An antibody Fv against a DUF1657 domain-containing protein

The target is a DUF1657 domain-containing protein, and the sequence used here may be one domain of it. The binder is an antibody Fv with a heavy chain (HC) and a light chain (LC). All structures and binding effects described here are inferred by computation, not observed.

Target: MTVQSDLKKALASAQSALGSYSTFAESTQDQSAKQMFQQMAQDMQRHIDQLNSRLSYIEKNNPLNQQ

Starting design: VH: QVQLVQSGAEVKKPGSSVKVSCKASGGSFIDDIISWVRQAPGQGLEWMGWILPYTGTANYAQKFQGRVIITADESSNTAYMELNSLKSEDTAVYYCAKLSNKIIDGDSSTTVWALDIWGQGTMVTVSS VL: DIVLTQTPLSLPVSLGDQASISCRSSQSLLNSNGNTFFHWYLQKPGQSPKLLIYKVSNRLSGVPDRFSGSGSGTDFTLKISRVEAEDLGVYFCSQNRQPLRTTFGAGTKLELK

Folding the sequences together gives this model.
Amino acid sequence: MTVQSDLKKALASAQSALGSYSTFAESTQDQSAKQMFQQMAQDMQRHIDQLNSRLSYIEKNNPLNQQ
Amino acid sequence: QVQLVQSGAEVKKPGSSVKVSCKASGGSFIDDIISWVRQAPGQGLEWMGWILPYTGTANYAQKFQGRVIITADESSNTAYMELNSLKSEDTAVYYCAKLSNKIIDGDSSTTVWALDIWGQGTMVTVSS
Amino acid sequence: DIVLTQTPLSLPVSLGDQASISCRSSQSLLNSNGNTFFHWYLQKPGQSPKLLIYKVSNRLSGVPDRFSGSGSGTDFTLKISRVEAEDLGVYFCSQNRQPLRTTFGAGTKLELK
């Protein structure tokens, strides 16, 4: 239970960071900074994929003794 | 599965504001992203913005920047969209939808980013 | 923003026909990690849109196998092998190349001749 809660919080934080970088990429006029924020958003996407994979594994294996 | 239930239809005068609610039930709201999409009569879909209820972080389409406020109340599992300074061209059906980072349709080791669950829509009519 | 151009905007059919709907993106939708966040929705008369196909070609559970999605990069197609009355409505393509920012095509109305 604690692990699942920590993973959900991490997922929400990663989604918030992804949202911020995507917003900055949209609003920034400097092309090198725009490319930087786009790359940072892609990096956050990879983190989100890892977190989702772990959460899905835990949910399918629903062990009551998760640590 | 999660359901999104929206508030009822509204008739508004130009210059006023409307606040539409979207209540989630049957699942966790905290790690979802709620998007708002509108559809004028006989027209297509227009994305307005999103909110991450856990952090309160919201973002808006440029067209609506300055007129729309999207909020959430985590304790009631409800998101809100407020549109100010209404004009007749704001007459539309307003939808909330869940922007899913995964689909419960198999292994979800990868993110999808699709609007998989939609509210029933709220008709907002702006007329003098 | 990325613009999606759907063709045709209106597609009159007879029941049993094959139907094909095209969606073209102003930019490639292929992400660096190999994902293509491109989706199809169906909106039946008087209803909310419903997700039909996600990530180009994946049918959501309960969607009949007469629906198929294909494409890559900038060009995408939805095909219906044998149109049934329940398939009538407006089809929208969408993209989330920037994951939280959605754009839609203008829609294709599938209707009886």

Numbering runs sequentially along each chain and follows no antibody convention. Binder residues carry HC or LC, and residues without a prefix belong to the target.

The site lies on helices, along the stretches S5 to E26 and Q42 to K60. In the starting design, CDR-H1 meets Q15, while CDR-H2 extends from K9 to T23. CDR-H3 spans both stretches, reaching Q15, L18, Q45, I48, D49 and S56, and CDR-L3 rests on L18.

Step 1. Bearing HC D31R/LC N31Y, the binder is predicted to bind about as strongly as the starting design, which remains the running best. In CDR-H1, the arginine keeps the backbone hydrogen bond to Q15 and adds packing on A12. In CDR-L1, the tyrosine reaches Q42 and Q45, where asparagine has no steady partner. Lost packing at HC I33, HC L52 and HC Y54 may offset these gains.

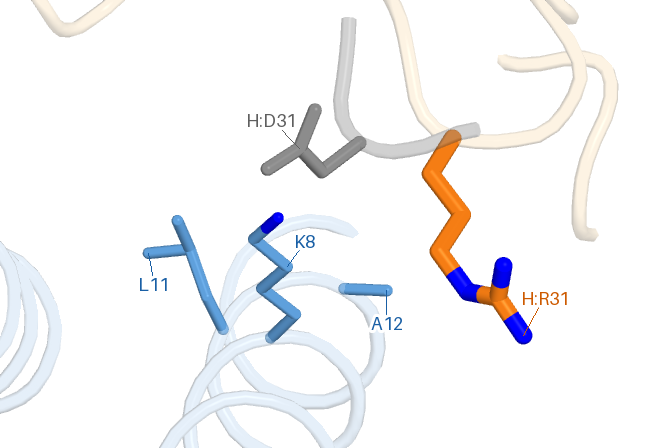
HC D31R near K8, L11 and A12, with the old side chain in gray, the new one in orange and target residues in blue. These views use one predicted model apiece and draw its polar contacts as dashes; a bond that most other predictions lack is treated as absent in the text.

Step 2. For HC D31Y, predicted affinity goes up, and the variant becomes the running best. The backbone hydrogen bond to Q15 gives way to packing against K8, K9 and A12. A ring suits such a patch because lysine offers a long hydrocarbon stem and alanine leaves room to approach the helix. Nearby, HC T55 takes over from HC T57 in hydrogen bonding to S16.

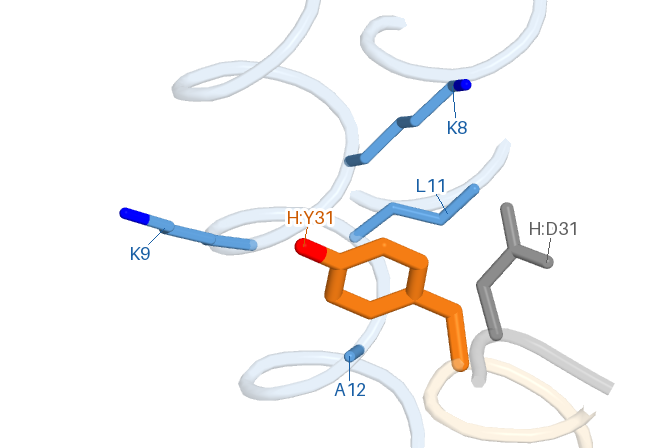
HC D31Y beside K8, K9, L11 and A12.

Step 3. The HC N101S variant's predicted grip is about as tight as before, so the running best stands. At this CDR-H3 position, serine reproduces the asparagine's hydrogen bonds to Q15 and N52 and also bonds to N52 through its backbone. Either small polar residue appears able to serve these target amides.

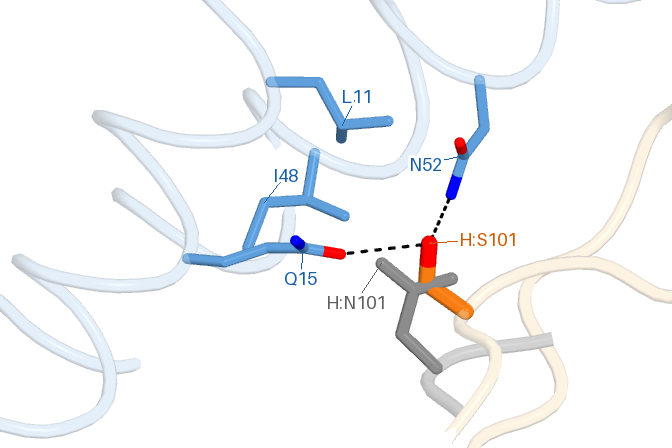
HC N101S among L11, Q15, I48 and N52.

Step 4. Set against the running best, HC T57S/HC K102S/HC G106F/LC L100Y is predicted to bind more weakly and is dropped. The CDR-L3 tyrosine keeps the leucine's packing on L18 and G19 and adds a hydrogen bond to the Q15 backbone. However, HC S102 lacks the lysine's bond to S56, HC S57 only grazes S16, and HC F106 scarcely reaches K60. CDR-H2 also loses contacts with S16, G19 and T23. No single mutation can be assigned the blame.

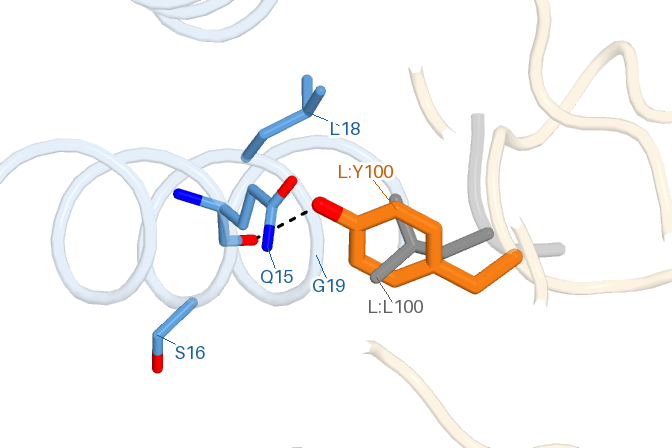
LC L100Y beside Q15, S16, L18 and G19.

Step 5. The HC S108L/LC S32D variant is expected to engage the target about as strongly as the running best, and is not kept. The CDR-L1 aspartate preserves the serine's hydrogen bond to Q42 and adds some packing there. HC S108 only brushes K60, and the leucine finds no steady contact, so the interface changes little.

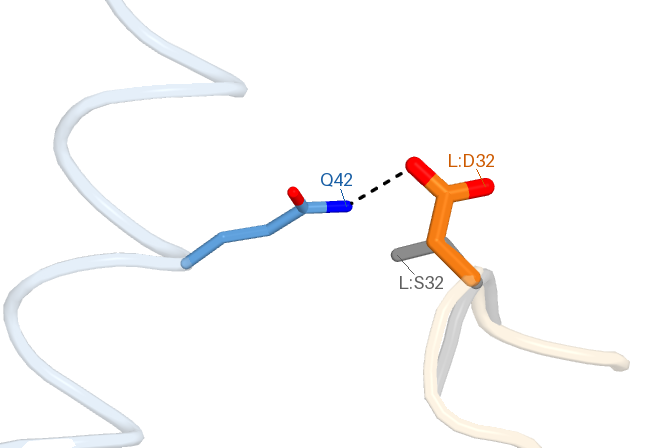
LC S32D next to Q42.

Step 6. With HC Y54N, the binder is predicted to bind less strongly, and the tyrosine stays. Its ring in CDR-H2 lies against K9 and A12, whereas the shorter asparagine only grazes A12. HC L52 also loses A12 and HC T55 loses S16, which suggests that the ring helps seat the loop. A new salt bridge from LC R101 to E26 apparently does not compensate.

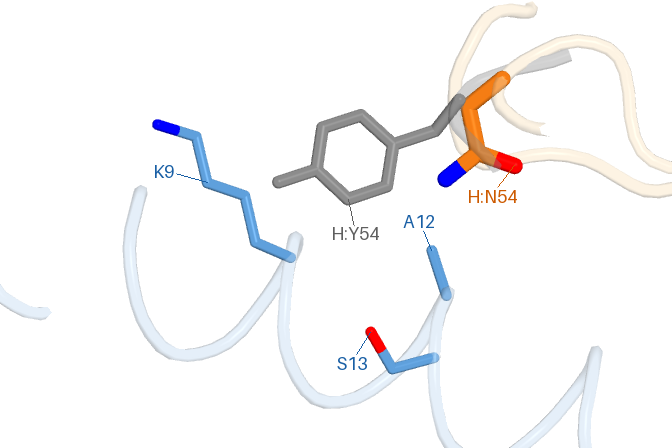
HC Y54N near K9, A12 and S13.

Step 7. For HC W50Q/LC Q98P, predicted affinity goes down, and the pair is discarded. HC W50 covers G19, where the absence of a side chain lets a flat ring approach the helix, and glutamine makes no steady contact in its place. In CDR-L3, proline cannot donate the hydrogen bond that LC Q98 gives to E26. Either loss could account for the result.

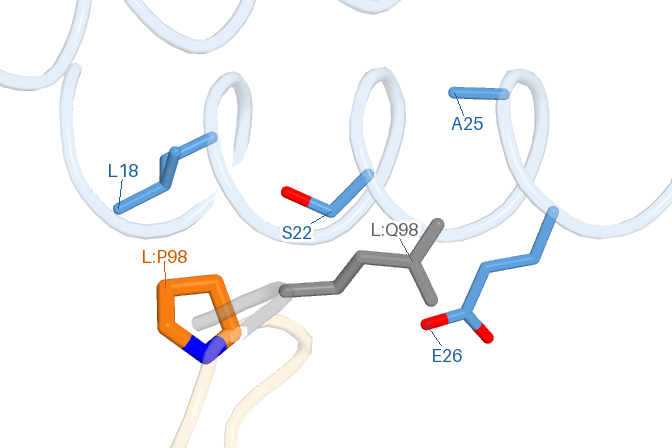
LC Q98P near L18, S22, A25 and E26.

Step 8. The HC K102W variant's modelled grip is tighter than before, making it the running best. Tryptophan retains the lysine's hydrogen bond to S56 and adds packing on N52 and S53. The indole combines a hydrogen-bond donor with a broad, rigid face, which probably explains why it suits this polar stretch of helix.

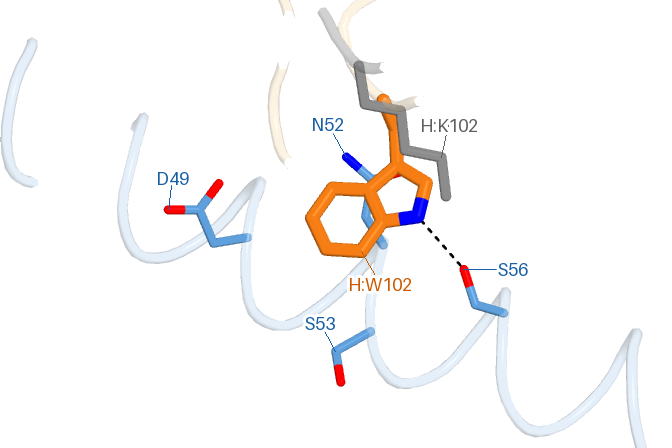
HC K102W beside D49, N52, S53 and S56.

Step 9. Compared with the running best, HC I104Y/HC W113L is predicted to be the weaker binder and is set aside. Isoleucine only skims S56 and K60, while the tyrosine packs on E59 and K60 and hydrogen bonds to both. Yet HC W113 packs against L18, Q45 and I48 and hydrogen bonds to Q45, and leucine keeps only a faint touch on Q45. The gain at the edge of the site seems not to cover this loss between the helices.

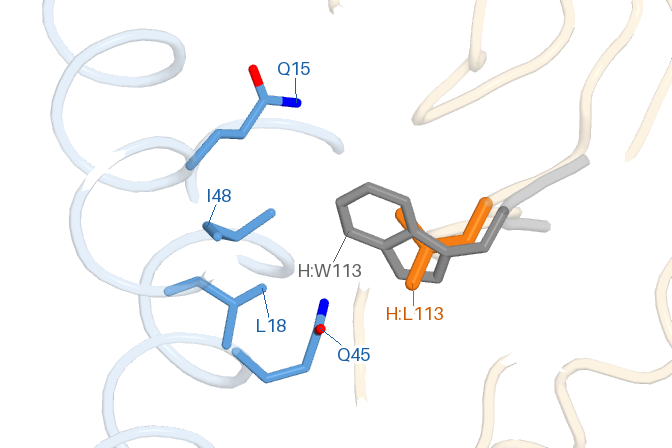
HC W113L near Q15, L18, Q45 and I48.

Step 10. The HC I33L/HC N101R variant is expected to engage the target far less strongly than the running best, and is not carried forward. Leucine in CDR-H1 packs on Q15 as isoleucine does. The arginine reaches L11 and keeps a hydrogen bond to N52 but loses the one to Q15, while HC W113 loses its packing on Q45. A long, charged side chain may crowd this spot, although the two mutations are not tested separately.

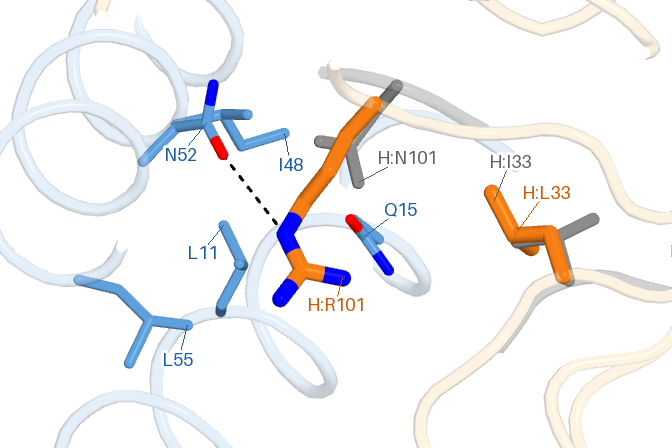
HC N101R and HC I33L with L11, Q15, I48, N52 and L55.

Step 11. Carrying HC Y54E, the binder is predicted to bind more weakly, so the tyrosine is retained. Glutamate still packs on A12 but loses K9, forming no salt bridge despite the opposite charge. HC T55 and HC T57 both lose contact with S16. As with asparagine, the likely cause is the missing aromatic surface.

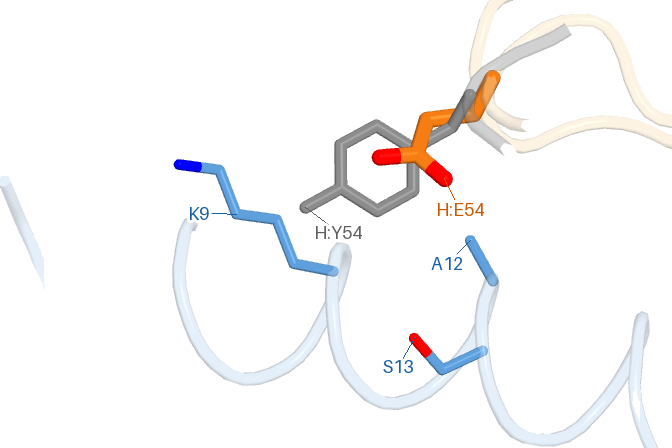
HC Y54E near K9, A12 and S13.

Step 12. For HC W113L alone, predicted affinity falls steeply, and the running best is unchanged. Leucine makes no steady contact, giving up L18, Q45 and I48. The hydrogen bonds from HC N101 to N52 and from LC Q98 to E26 disappear too. Hydrophobicity alone is evidently insufficient here, and the tryptophan's size and shape seem to support the surrounding interface.

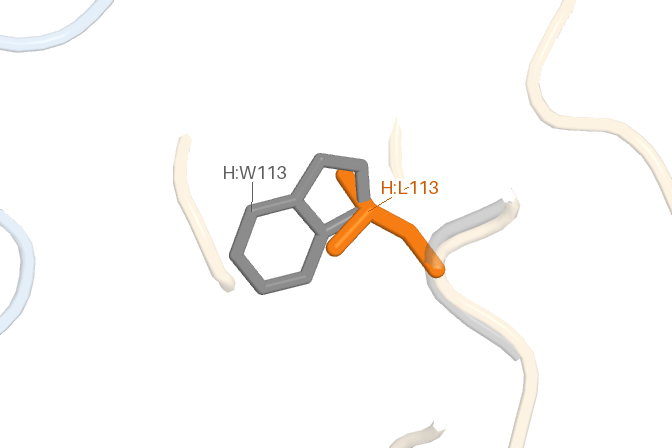
HC W113L, with the old binder superimposed on the new pose and no target residue near enough to be drawn.

Step 13. The HC W102Q variant's computed grip is looser than before, and tryptophan stays. Glutamine rests against S56 but loses the hydrogen bond to it, along with the packing on N52 and S53. The neighbouring HC N101 also loses its bond to N52. A flexible donor appears to be a poor substitute for the ring.

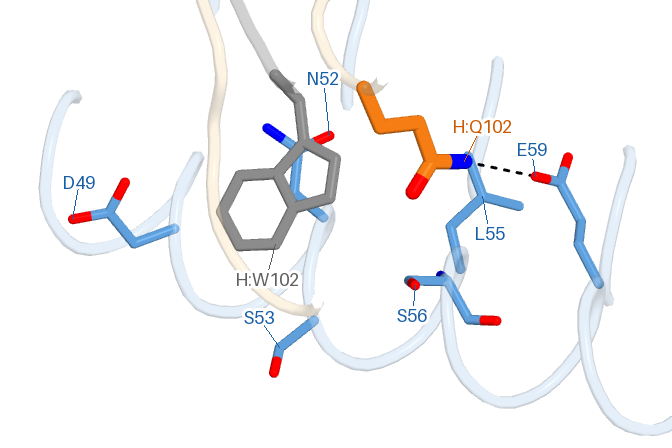
HC W102Q among D49, N52, S53, L55, S56 and E59.

Step 14. Measured against the running best in the model, HC Y31K/HC L52V/HC T57D/HC N59F has about the same predicted affinity and is not adopted. The lysine keeps K8, trades K9 for L11 and makes a backbone hydrogen bond to Q15. The valine loses S16, to which the aspartate gains a hydrogen bond. The phenylalanine exchanges the asparagine's bond to T23 for packing on S16, G19 and S20. These gains and losses may simply cancel.

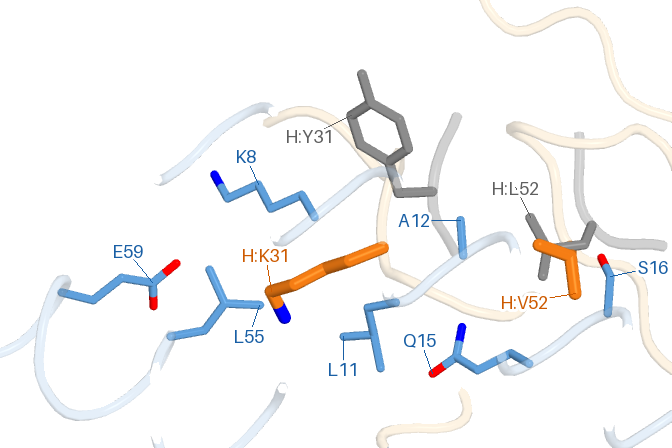
HC Y31K and HC L52V with nearby target residues including K8, L11, A12, Q15 and S16.

Step 15. The HC L52I/HC T57N variant is expected to engage the target more strongly than the running best, and replaces it. Isoleucine keeps the leucine's packing on Q15 and S16 but loses A12. Where threonine simply rests on S16, asparagine hydrogen bonds to its backbone and side chain and to S20. An amide can both donate and accept, so its fit to these serines is a plausible source of the gain, though neither mutation is isolated.

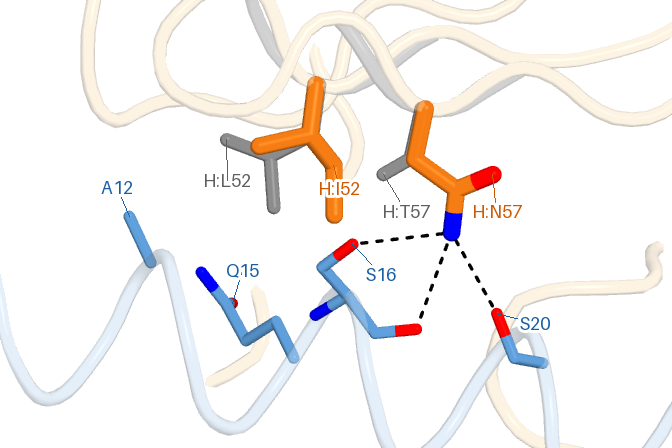
HC L52I and HC T57N beside A12, Q15, S16 and S20.

Step 16. Bearing HC N101T/HC S108N/HC S109V/LC P99I, the binder is predicted to bind less strongly, and the set is dropped. Threonine preserves the hydrogen bonds to Q15 and N52, and HC N108 only brushes K60. Valine replaces the serine's bond to S56 with packing on S56 and K60. The CDR-L3 isoleucine keeps L18 and adds Q45, while LC L100 loses G19. The contacts give no clear explanation for the decline.

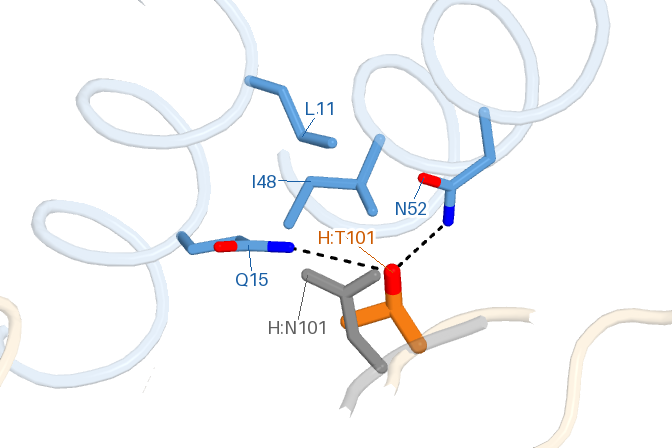
HC N101T among L11, Q15, I48 and N52.

Step 17. For HC F29I/HC L99M/HC S100A/HC S108N, predicted affinity rises, and the variant becomes the running best. The first three positions make no steady target contact before or after, and HC N108 only grazes S56 and K60. Elsewhere, HC I52 gains packing on A12, HC N101 on N52 and HC W102 on L55, while hydrogen bonds from HC N101 to Q15 and HC W113 to Q45 lapse. An indirect effect on loop shape is possible, but the direct contacts do not explain the gain.

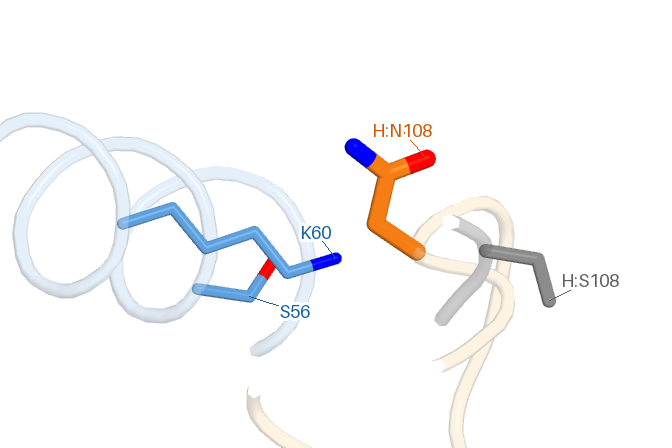
HC S108N near S56 and K60.

Step 18. The HC N101H/HC N108G/HC W113Y/LC P99I variant's predicted grip is far looser than before, and the running best stands. Tyrosine hydrogen bonds to N52 but gives up the tryptophan's bond to Q15 and its packing on L18, Q45 and I48. Histidine packs on L11 in place of N52, glycine only skims K60, and the isoleucine again adds Q45. Given step 12, losing the tryptophan is a likely contributor, though the other mutations may share the cost.

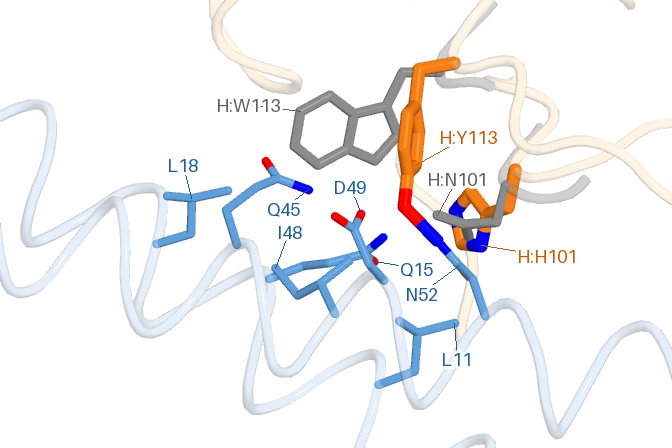
HC W113Y and HC N101H with L11, Q15, L18, Q45, I48, D49 and N52.

The overall best is the design from step 17, which has a confidently modelled interface and is predicted to bind far more strongly than the starting design. Its mutations, all in HC, are F29I/D31Y/L52I/T57N/L99M/S100A/K102W/S108N.

Final design: VH: QVQLVQSGAEVKKPGSSVKVSCKASGGSIIYDIISWVRQAPGQGLEWMGWIIPYTGNANYAQKFQGRVIITADESSNTAYMELNSLKSEDTAVYYCAKMANWIIDGDNSTTVWALDIWGQGTMVTVSS VL: DIVLTQTPLSLPVSLGDQASISCRSSQSLLNSNGNTFFHWYLQKPGQSPKLLIYKVSNRLSGVPDRFSGSGSGTDFTLKISRVEAEDLGVYFCSQNRQPLRTTFGAGTKLELK

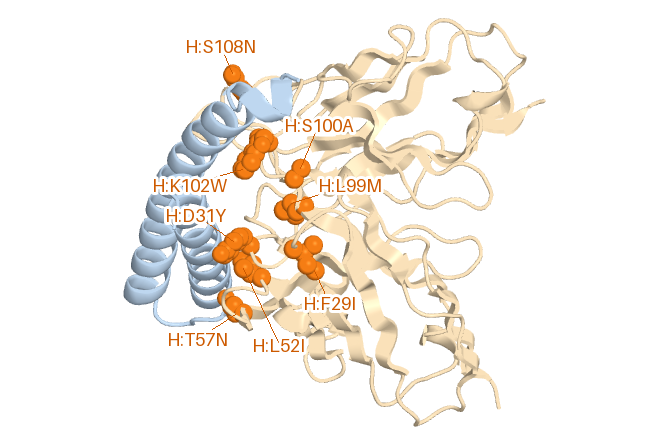
The final complex, with the target in pale blue, the binder in pale orange and side chains that differ from the start as orange spheres.

For this target, the predictions favor aromatic side chains laid against the helices. HC W113 covers L18, Q45 and I48, and HC W102 lies along N52, L55, S56 and E59. HC Y31 and HC Y54 share the patch around K9 and A12. Single mutations support each of these choices, whereas the evidence for HC W50 over G19 comes from a paired change.

Around the rings, the predictions favor compact side chains: an amide at HC 57 for S16 and S20, an aliphatic residue at HC 52, and asparagine or serine at HC 101 beside N52. They argue against leucine at HC 113, asparagine or glutamate at HC 54 and glutamine at HC 102. Bulky residues at HC 101 also merit caution, although they appear only in combinations. Added contacts at the rim bring no predicted benefit in variants that give up the packing between the helices.